Researcher: The target is a pentapeptide repeat-containing protein from an unclassified Streptomyces, with this sequence: MRAGLRRIQAAGAHFDDTYLTRAEMEDARLRRASLIRAGLPGAVLRGADLREADLRDADLTGADFTGAKNLLTAGFNGAVLKNTRELPS

The starting design is a 74-residue minibinder: MDLDKFTDVISKFSKEHKVAAFLFESSPDLIAFGFMLPDGGFFQPRTVPAKDLSKEKLKKELEELYKEFKKKLQ

Predicted structure:
């Protein structure tokens, strides 16, 4: 099912309302991806490129953003940020 | 392998059809592409030699695959 999510090129992808629980998305290319209301609890986003990604209302509980790139351009309004790693406040 | 040349094809297709199109290097010589399902799985991904893939071929392959994908989503 999921081995291909590491380093996946998914720029502009429409992940709204998608369940990505514990997804292994290391180094994923998610520039301008829409993740509105996506379920990402425990997801591993280490090194991922989130330039201009839209994570509004996403569940990011326990997600790991260590080394993620361009986070300052991503939108997190309304997202659940409990226990995340390396996310800007 | 340089996958950046496919970025705008993937992005434009995903936005136009409101889908999660993807592409990745499945091995040094092979590219896999397709659509992700709402549960995080892949819908019938296709794998082709990297040397055989152009922007135009990728767009055509995605269009064909999308016809079957939208039936899955109904």
């Amino acid at each position: 099912m999921r081995a291909g999510l590491r380093r996946i090129q998914a720029a502009g992808a429409h992940f709204d309302d998608t369940y990505l629980t514990r997804a292994e998305m290391e180094d994923a290319r998610l520039r301008r991806a829409s993740l509105i209301r996506a379920g990402l609890p425990g997801a591993v986003l280490r090194g991922a490129d989130l330039r201009e990604a839209d994570l509004r209302d996403a569940d990011l509980t326990g997600a790991d953003f260590t080394g993620a790139k361009n986070l300052l351009t991503a939108g997190f309004n309304g997202a659940v940020l409990k226990n995340t790693r390396e996310l800007p406040s | 392998m340089d996958l950046d040349k496919f970025t705008d094809v993937i992005s434009k297709f995903s936005k136009e059809h409101k889908v999660a199109a993807f592409l990745f290097e499945s091995s040094p010589d092979l590219i896999a592409f397709g659509f992700m399902l709402p549960d995080g799985g892949f819908f019938q991904p296709r794998t082709v030699p990297a040397k055989d893939l152009s922007k135009e071929k990728l767009k055509k392959e995605l269009e064909e695959l999308y016809k079957e994908f939208k039936k899955k989503l109904q």

How does it sit?

Modeller: The structures and outcomes here all come from computation, not experiment. The binder lies along loops near the target's N-terminus. In its first helix, D4 forms a salt bridge with target R29, T7 hydrogen-bonds to Q9, and I10, S11 and K15 rest against target A10, A11 and G12. Binder V19 and L23 pair backbone to backbone with target H14 and Q9, as P38 does with Y19. Binder F22 and F24 meet target I8, while M36 and F42 cover L5.

Researcher: I'm tempted to drop V to M at position 19. Would I miss a better predicted binder?

Modeller: No, drop it; predicted binding declines. In the incumbent, the best design so far, this loop valine pairs its backbone with target H14. The variant has no reliable pose, so I can only infer that valine's short, branched side chain helps shape the backbone for pairing.

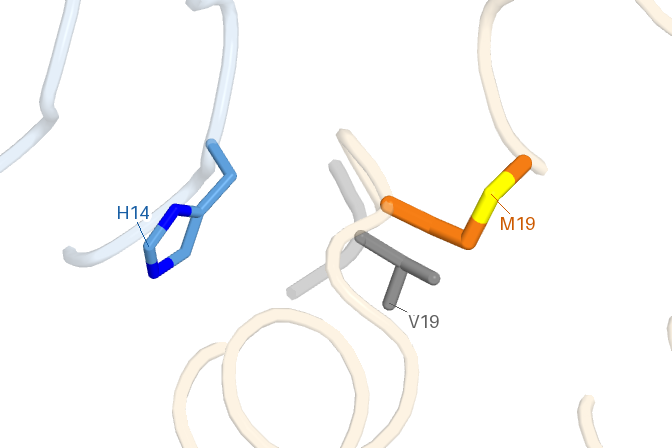
V to M at binder position 19 near target H14, with the old side chain gray, the new one orange and target residues blue. Each close-up shows one of several predicted models, with close polar atoms joined by dashes; the text counts only contacts that most of the models share.

Researcher: What's the predicted binding outcome of A to R at position 20?

Modeller: A reduction. This loop alanine nestles against target F15, and with arginine the binder cannot be placed confidently. A long, charged side chain probably suits that nonpolar contact poorly.

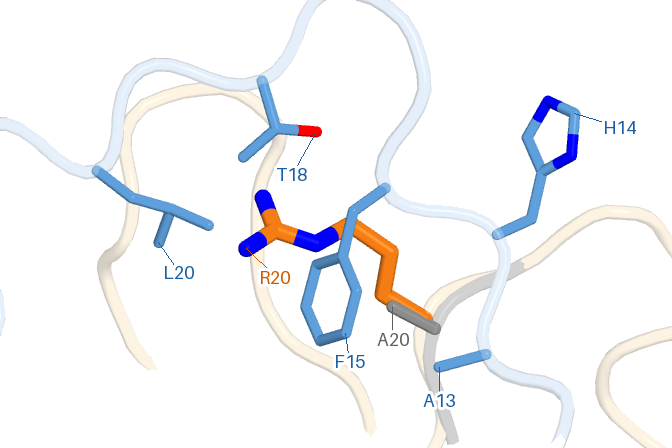
A to R at position 20, laid onto the incumbent's pose, with target A13, H14, F15, T18 and L20.

Researcher: True or false: relative to the incumbent, V to L at position 19 would favor binding in the model.

Modeller: False; it is predicted to disfavor binding. The pose becomes uncertain, and with it the backbone bond to target H14. Leucine and methionine are both greasy, but neither branches next to the backbone as valine does, which may be what matters.

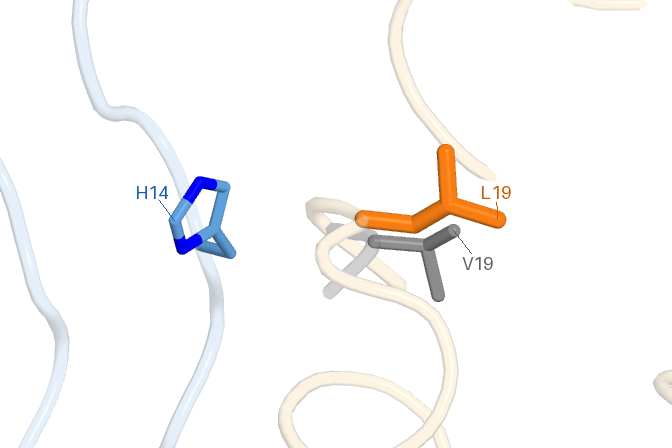
V to L at position 19, beside target H14.

Researcher: Describe how the variant with F to L at position 24 is expected to bind.

Modeller: Far more weakly than the incumbent, by prediction. F24, in the binder's first strand, leans on target I8, whereas the leucine variant has no dependable pose. Perhaps leucine gives up some of the ring's contact and offers nothing in exchange.

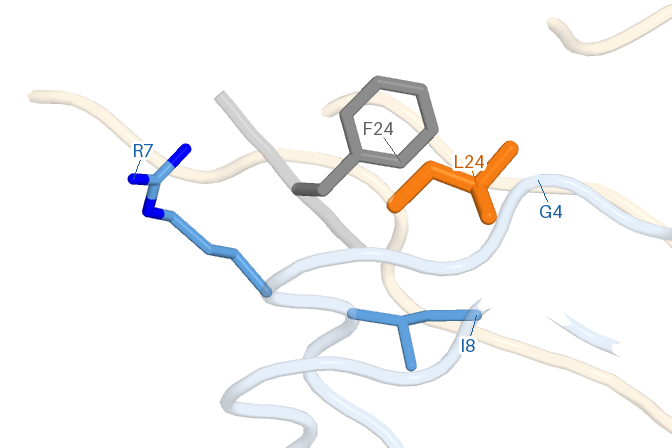
F to L at position 24, with target G4, R7 and I8.

Researcher: Does D to Y at position 4 improve predicted binding?

Modeller: No, it makes it worse. The helix aspartate forms a salt bridge with target R29, which neutral tyrosine cannot do. That loss is a plausible cause, though the variant's placement is too uncertain to confirm it.

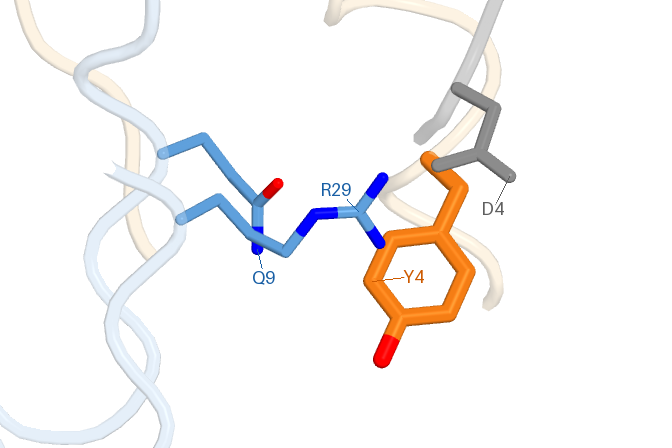
D to Y at position 4, with target Q9 and R29.

Researcher: Which direction does predicted affinity move with A to Q at position 21?

Modeller: Sharply downward. This strand alanine only grazes target Q9, A10 and A13, and glutamine leaves no trustworthy pose. Such light contacts don't explain the drop; the larger side chain may disturb the binder's own packing.

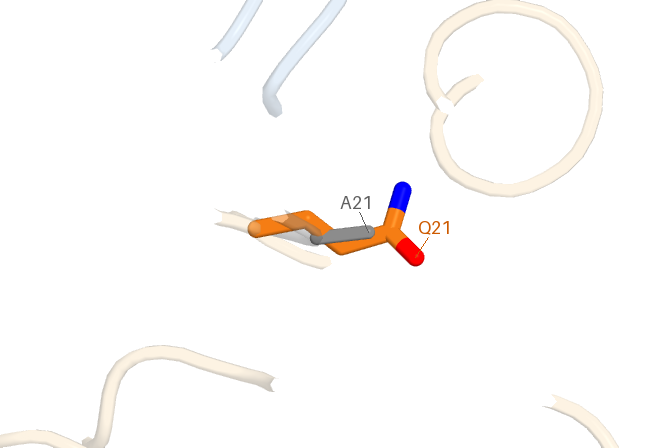
A to Q at position 21, laid onto the incumbent's pose, with no target residue close enough to draw.

Researcher: If I discard D to E at position 39, do I lose a better predicted binder?

Modeller: No, discard it; predicted binding falls steeply. The loop aspartate just brushes target M1 and Y19, and the glutamate variant cannot be positioned reliably. The charge is unchanged, so I suspect the extra length unsettles the loop.

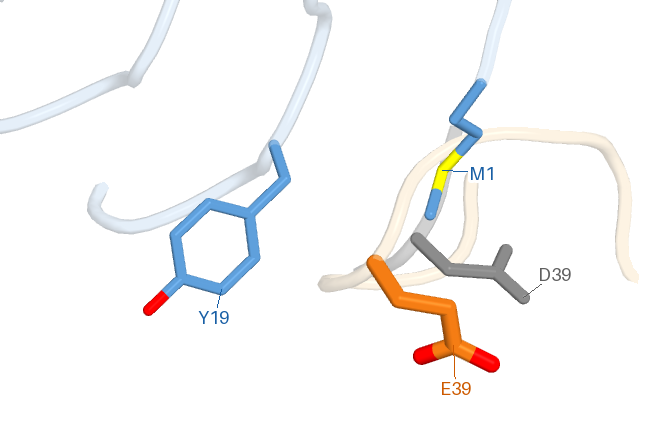
D to E at position 39, with target M1 and Y19.

Researcher: What does L to Y at position 23 do to modelled binding?

Modeller: It reduces it. The strand leucine both lies against target Q9 and pairs with its backbone. Tyrosine gives no convincing pose, possibly because a bulky ring hinders that close approach.

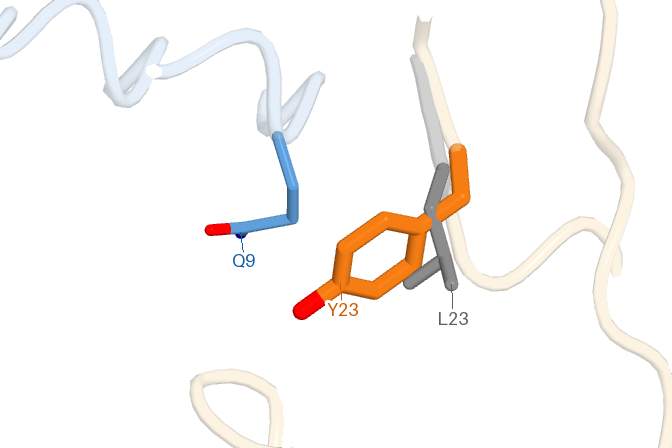
L to Y at position 23, beside target Q9.

Researcher: True or false: F to Q at position 24 would favor predicted binding.

Modeller: True, and by a large margin. Glutamine keeps the contact phenylalanine had with target I8 and adds hydrogen bonds to the backbone of G4 and R6. Binder K15 also gains one to the backbone of target R32. Exposed loop backbone likely rewards an amide, offering bonds that neither phenylalanine nor leucine can make. This variant becomes the incumbent.

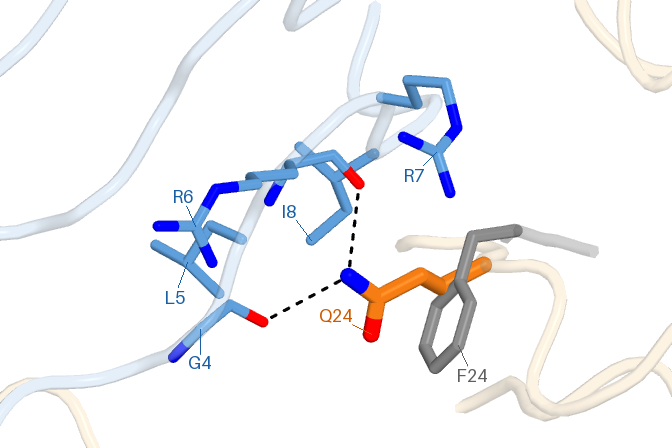
F to Q at position 24, with target G4, L5, R6, R7 and I8.

Researcher: How does G to E at position 40 compare with that new incumbent?

Modeller: It is predicted to bind far more weakly. The loop glycine skims target T18, Y19 and L20, while glutamate finds no lasting partner. Binder I10, A20 and P38 gain contacts with target Q9, A13 and T18, but F22, L23 and M36 lose their packing against I8, Q9 and L5. The loop may need glycine's flexibility to seat the binder.

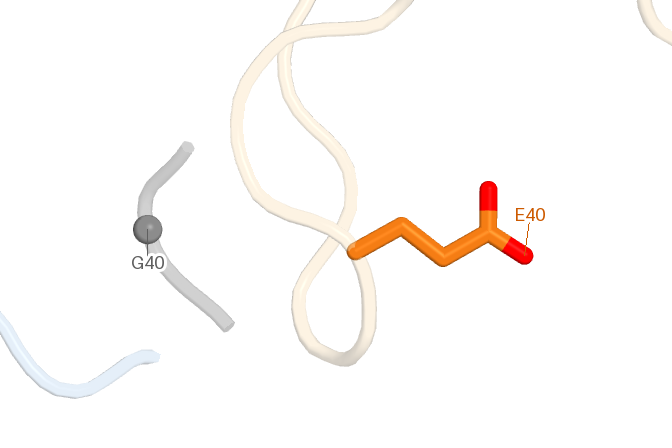
G to E at position 40, with the old binder laid onto the new pose and no target residue close enough to draw.

Researcher: Does K to R at position 18 improve predicted binding?

Modeller: No, it's roughly neutral. Both long, positive side chains lie against target H14 from this loop, and arginine adds nothing new. Lysine stays.

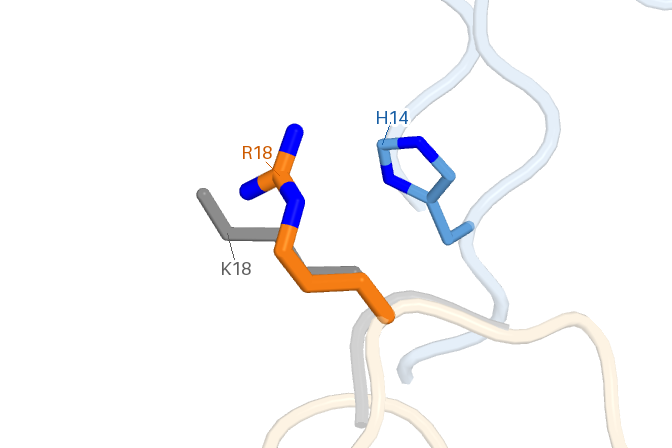
K to R at position 18, beside target H14.

Researcher: Which way does computed affinity go with S to E at position 11?

Modeller: Upward. The helix serine touches only target A11; glutamate also reaches G12 and R32, forming a salt bridge with the arginine. Binder L3 gains a backbone hydrogen bond to target Q9 too. Length and negative charge both seem useful here, and the substitution is carried forward.

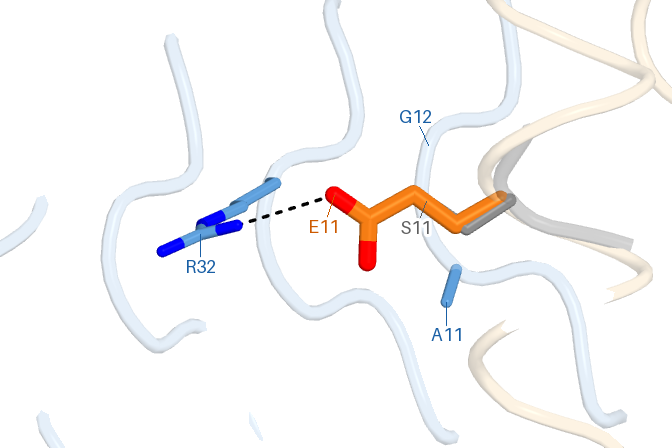
S to E at position 11, with target A11, G12 and R32.

Researcher: Suppose I leave out E to K at position 25. Am I passing over a better predicted binder?

Modeller: No, leave it out; predicted binding weakens. The strand glutamate forms a salt bridge with target R7, whereas lysine holds no stable contact. Reversing the charge presumably turns attraction into repulsion.

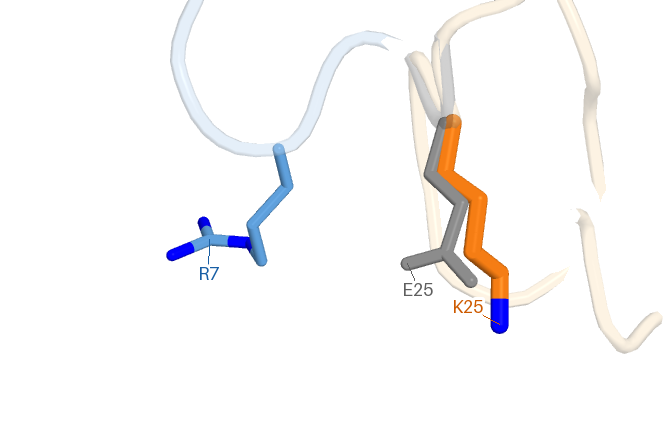
E to K at position 25, beside target R7.

Researcher: What's the predicted outcome of T to E at position 7 together with P to K at position 38?

Modeller: An improvement. In the helix, E7 trades threonine's hydrogen bond to target Q9 for packing against Q9 and A11 and a salt bridge with R32. In the loop, K38 keeps proline's backbone pairing with target Y19 and adds a hydrogen bond to the backbone of D16. Binder L23 loses its packing against Q9. Either substitution could be responsible, and both join the incumbent.

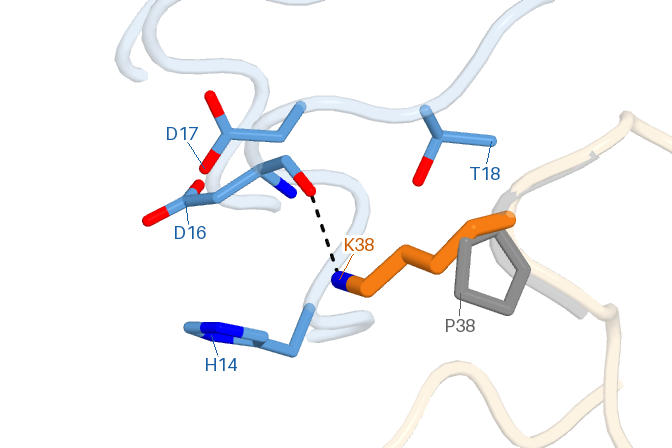
P to K at position 38, with target H14, D16, D17 and T18.

Researcher: True or false: K to R at position 18 plus A to S at position 20 would favor modelled binding.

Modeller: False; the pair is predicted to disfavor it. R18 meets target H14 as lysine does. S20 keeps alanine's contact with target F15 and adds a hydrogen bond to the H14 backbone, so the contacts don't explain the decline. Since R18 alone is neutral in an earlier incumbent, serine is the likelier cause, perhaps because this spot prefers a nonpolar group.

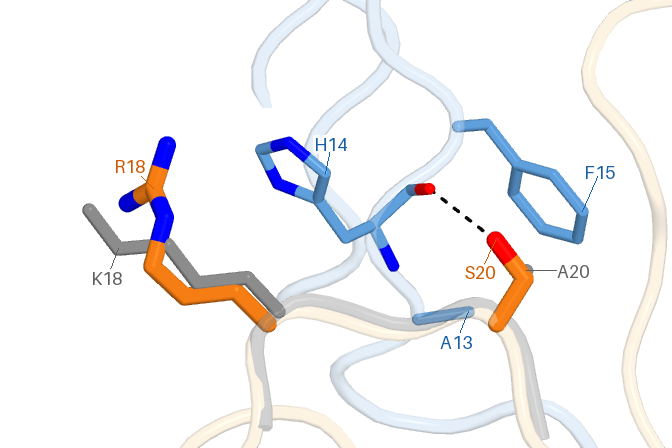
A to S at position 20 and K to R at position 18, with target A13, H14 and F15.

Researcher: Describe the predicted binding with K to R at position 18 plus D to N at position 39.

Modeller: About the same as the incumbent's, so neither is adopted. Position 18 still lies against target H14, and asparagine, like aspartate, only grazes Y19. That fits length mattering more than charge at 39, though the substitutions come as a pair.

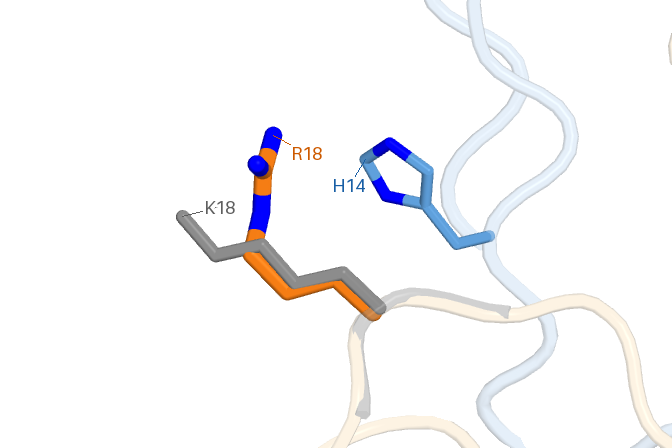
K to R at position 18, beside target H14.

Researcher: Which design is best overall?

Modeller: The one with E7, E11, Q24 and K38, confidently placed and predicted to bind far better than the start: MDLDKFEDVIEKFSKEHKVAAFLQESSPDLIAFGFMLKDGGFFQPRTVPAKDLSKEKLKKELEELYKEFKKKLQ

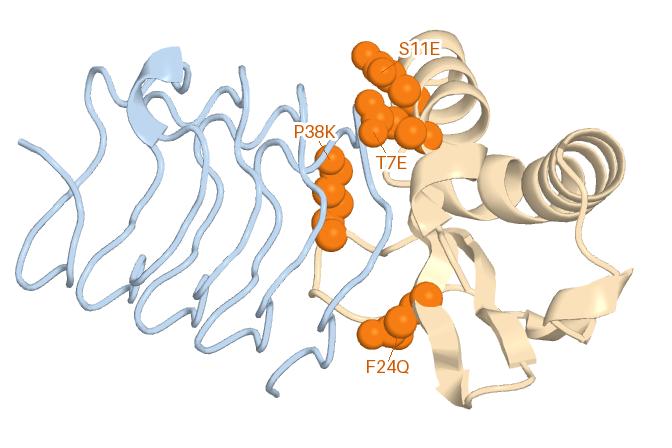
The final complex, with the target pale blue, the binder pale orange and side chains that differ from the start as orange spheres.

Researcher: What does this target want from a binder?

Modeller: The predictions favor acidic side chains facing its arginines: binder D4 at R29, E25 at R7, and E11 at R32, which E7 also reaches. They strongly favor glutamine at 24, bonding to the target's loop backbone while touching I8. Backbone pairing through binder V19, L23 and K38 runs along the site, with M36 and F42 providing nonpolar cover for target L5. Position 18 accepts lysine or arginine.

They favor keeping alanine at 20 and 21 and glycine at 40. Avoid longer side chains at 19 and 39, tyrosine at 4 or 23, leucine at 24, and a positive charge at 25.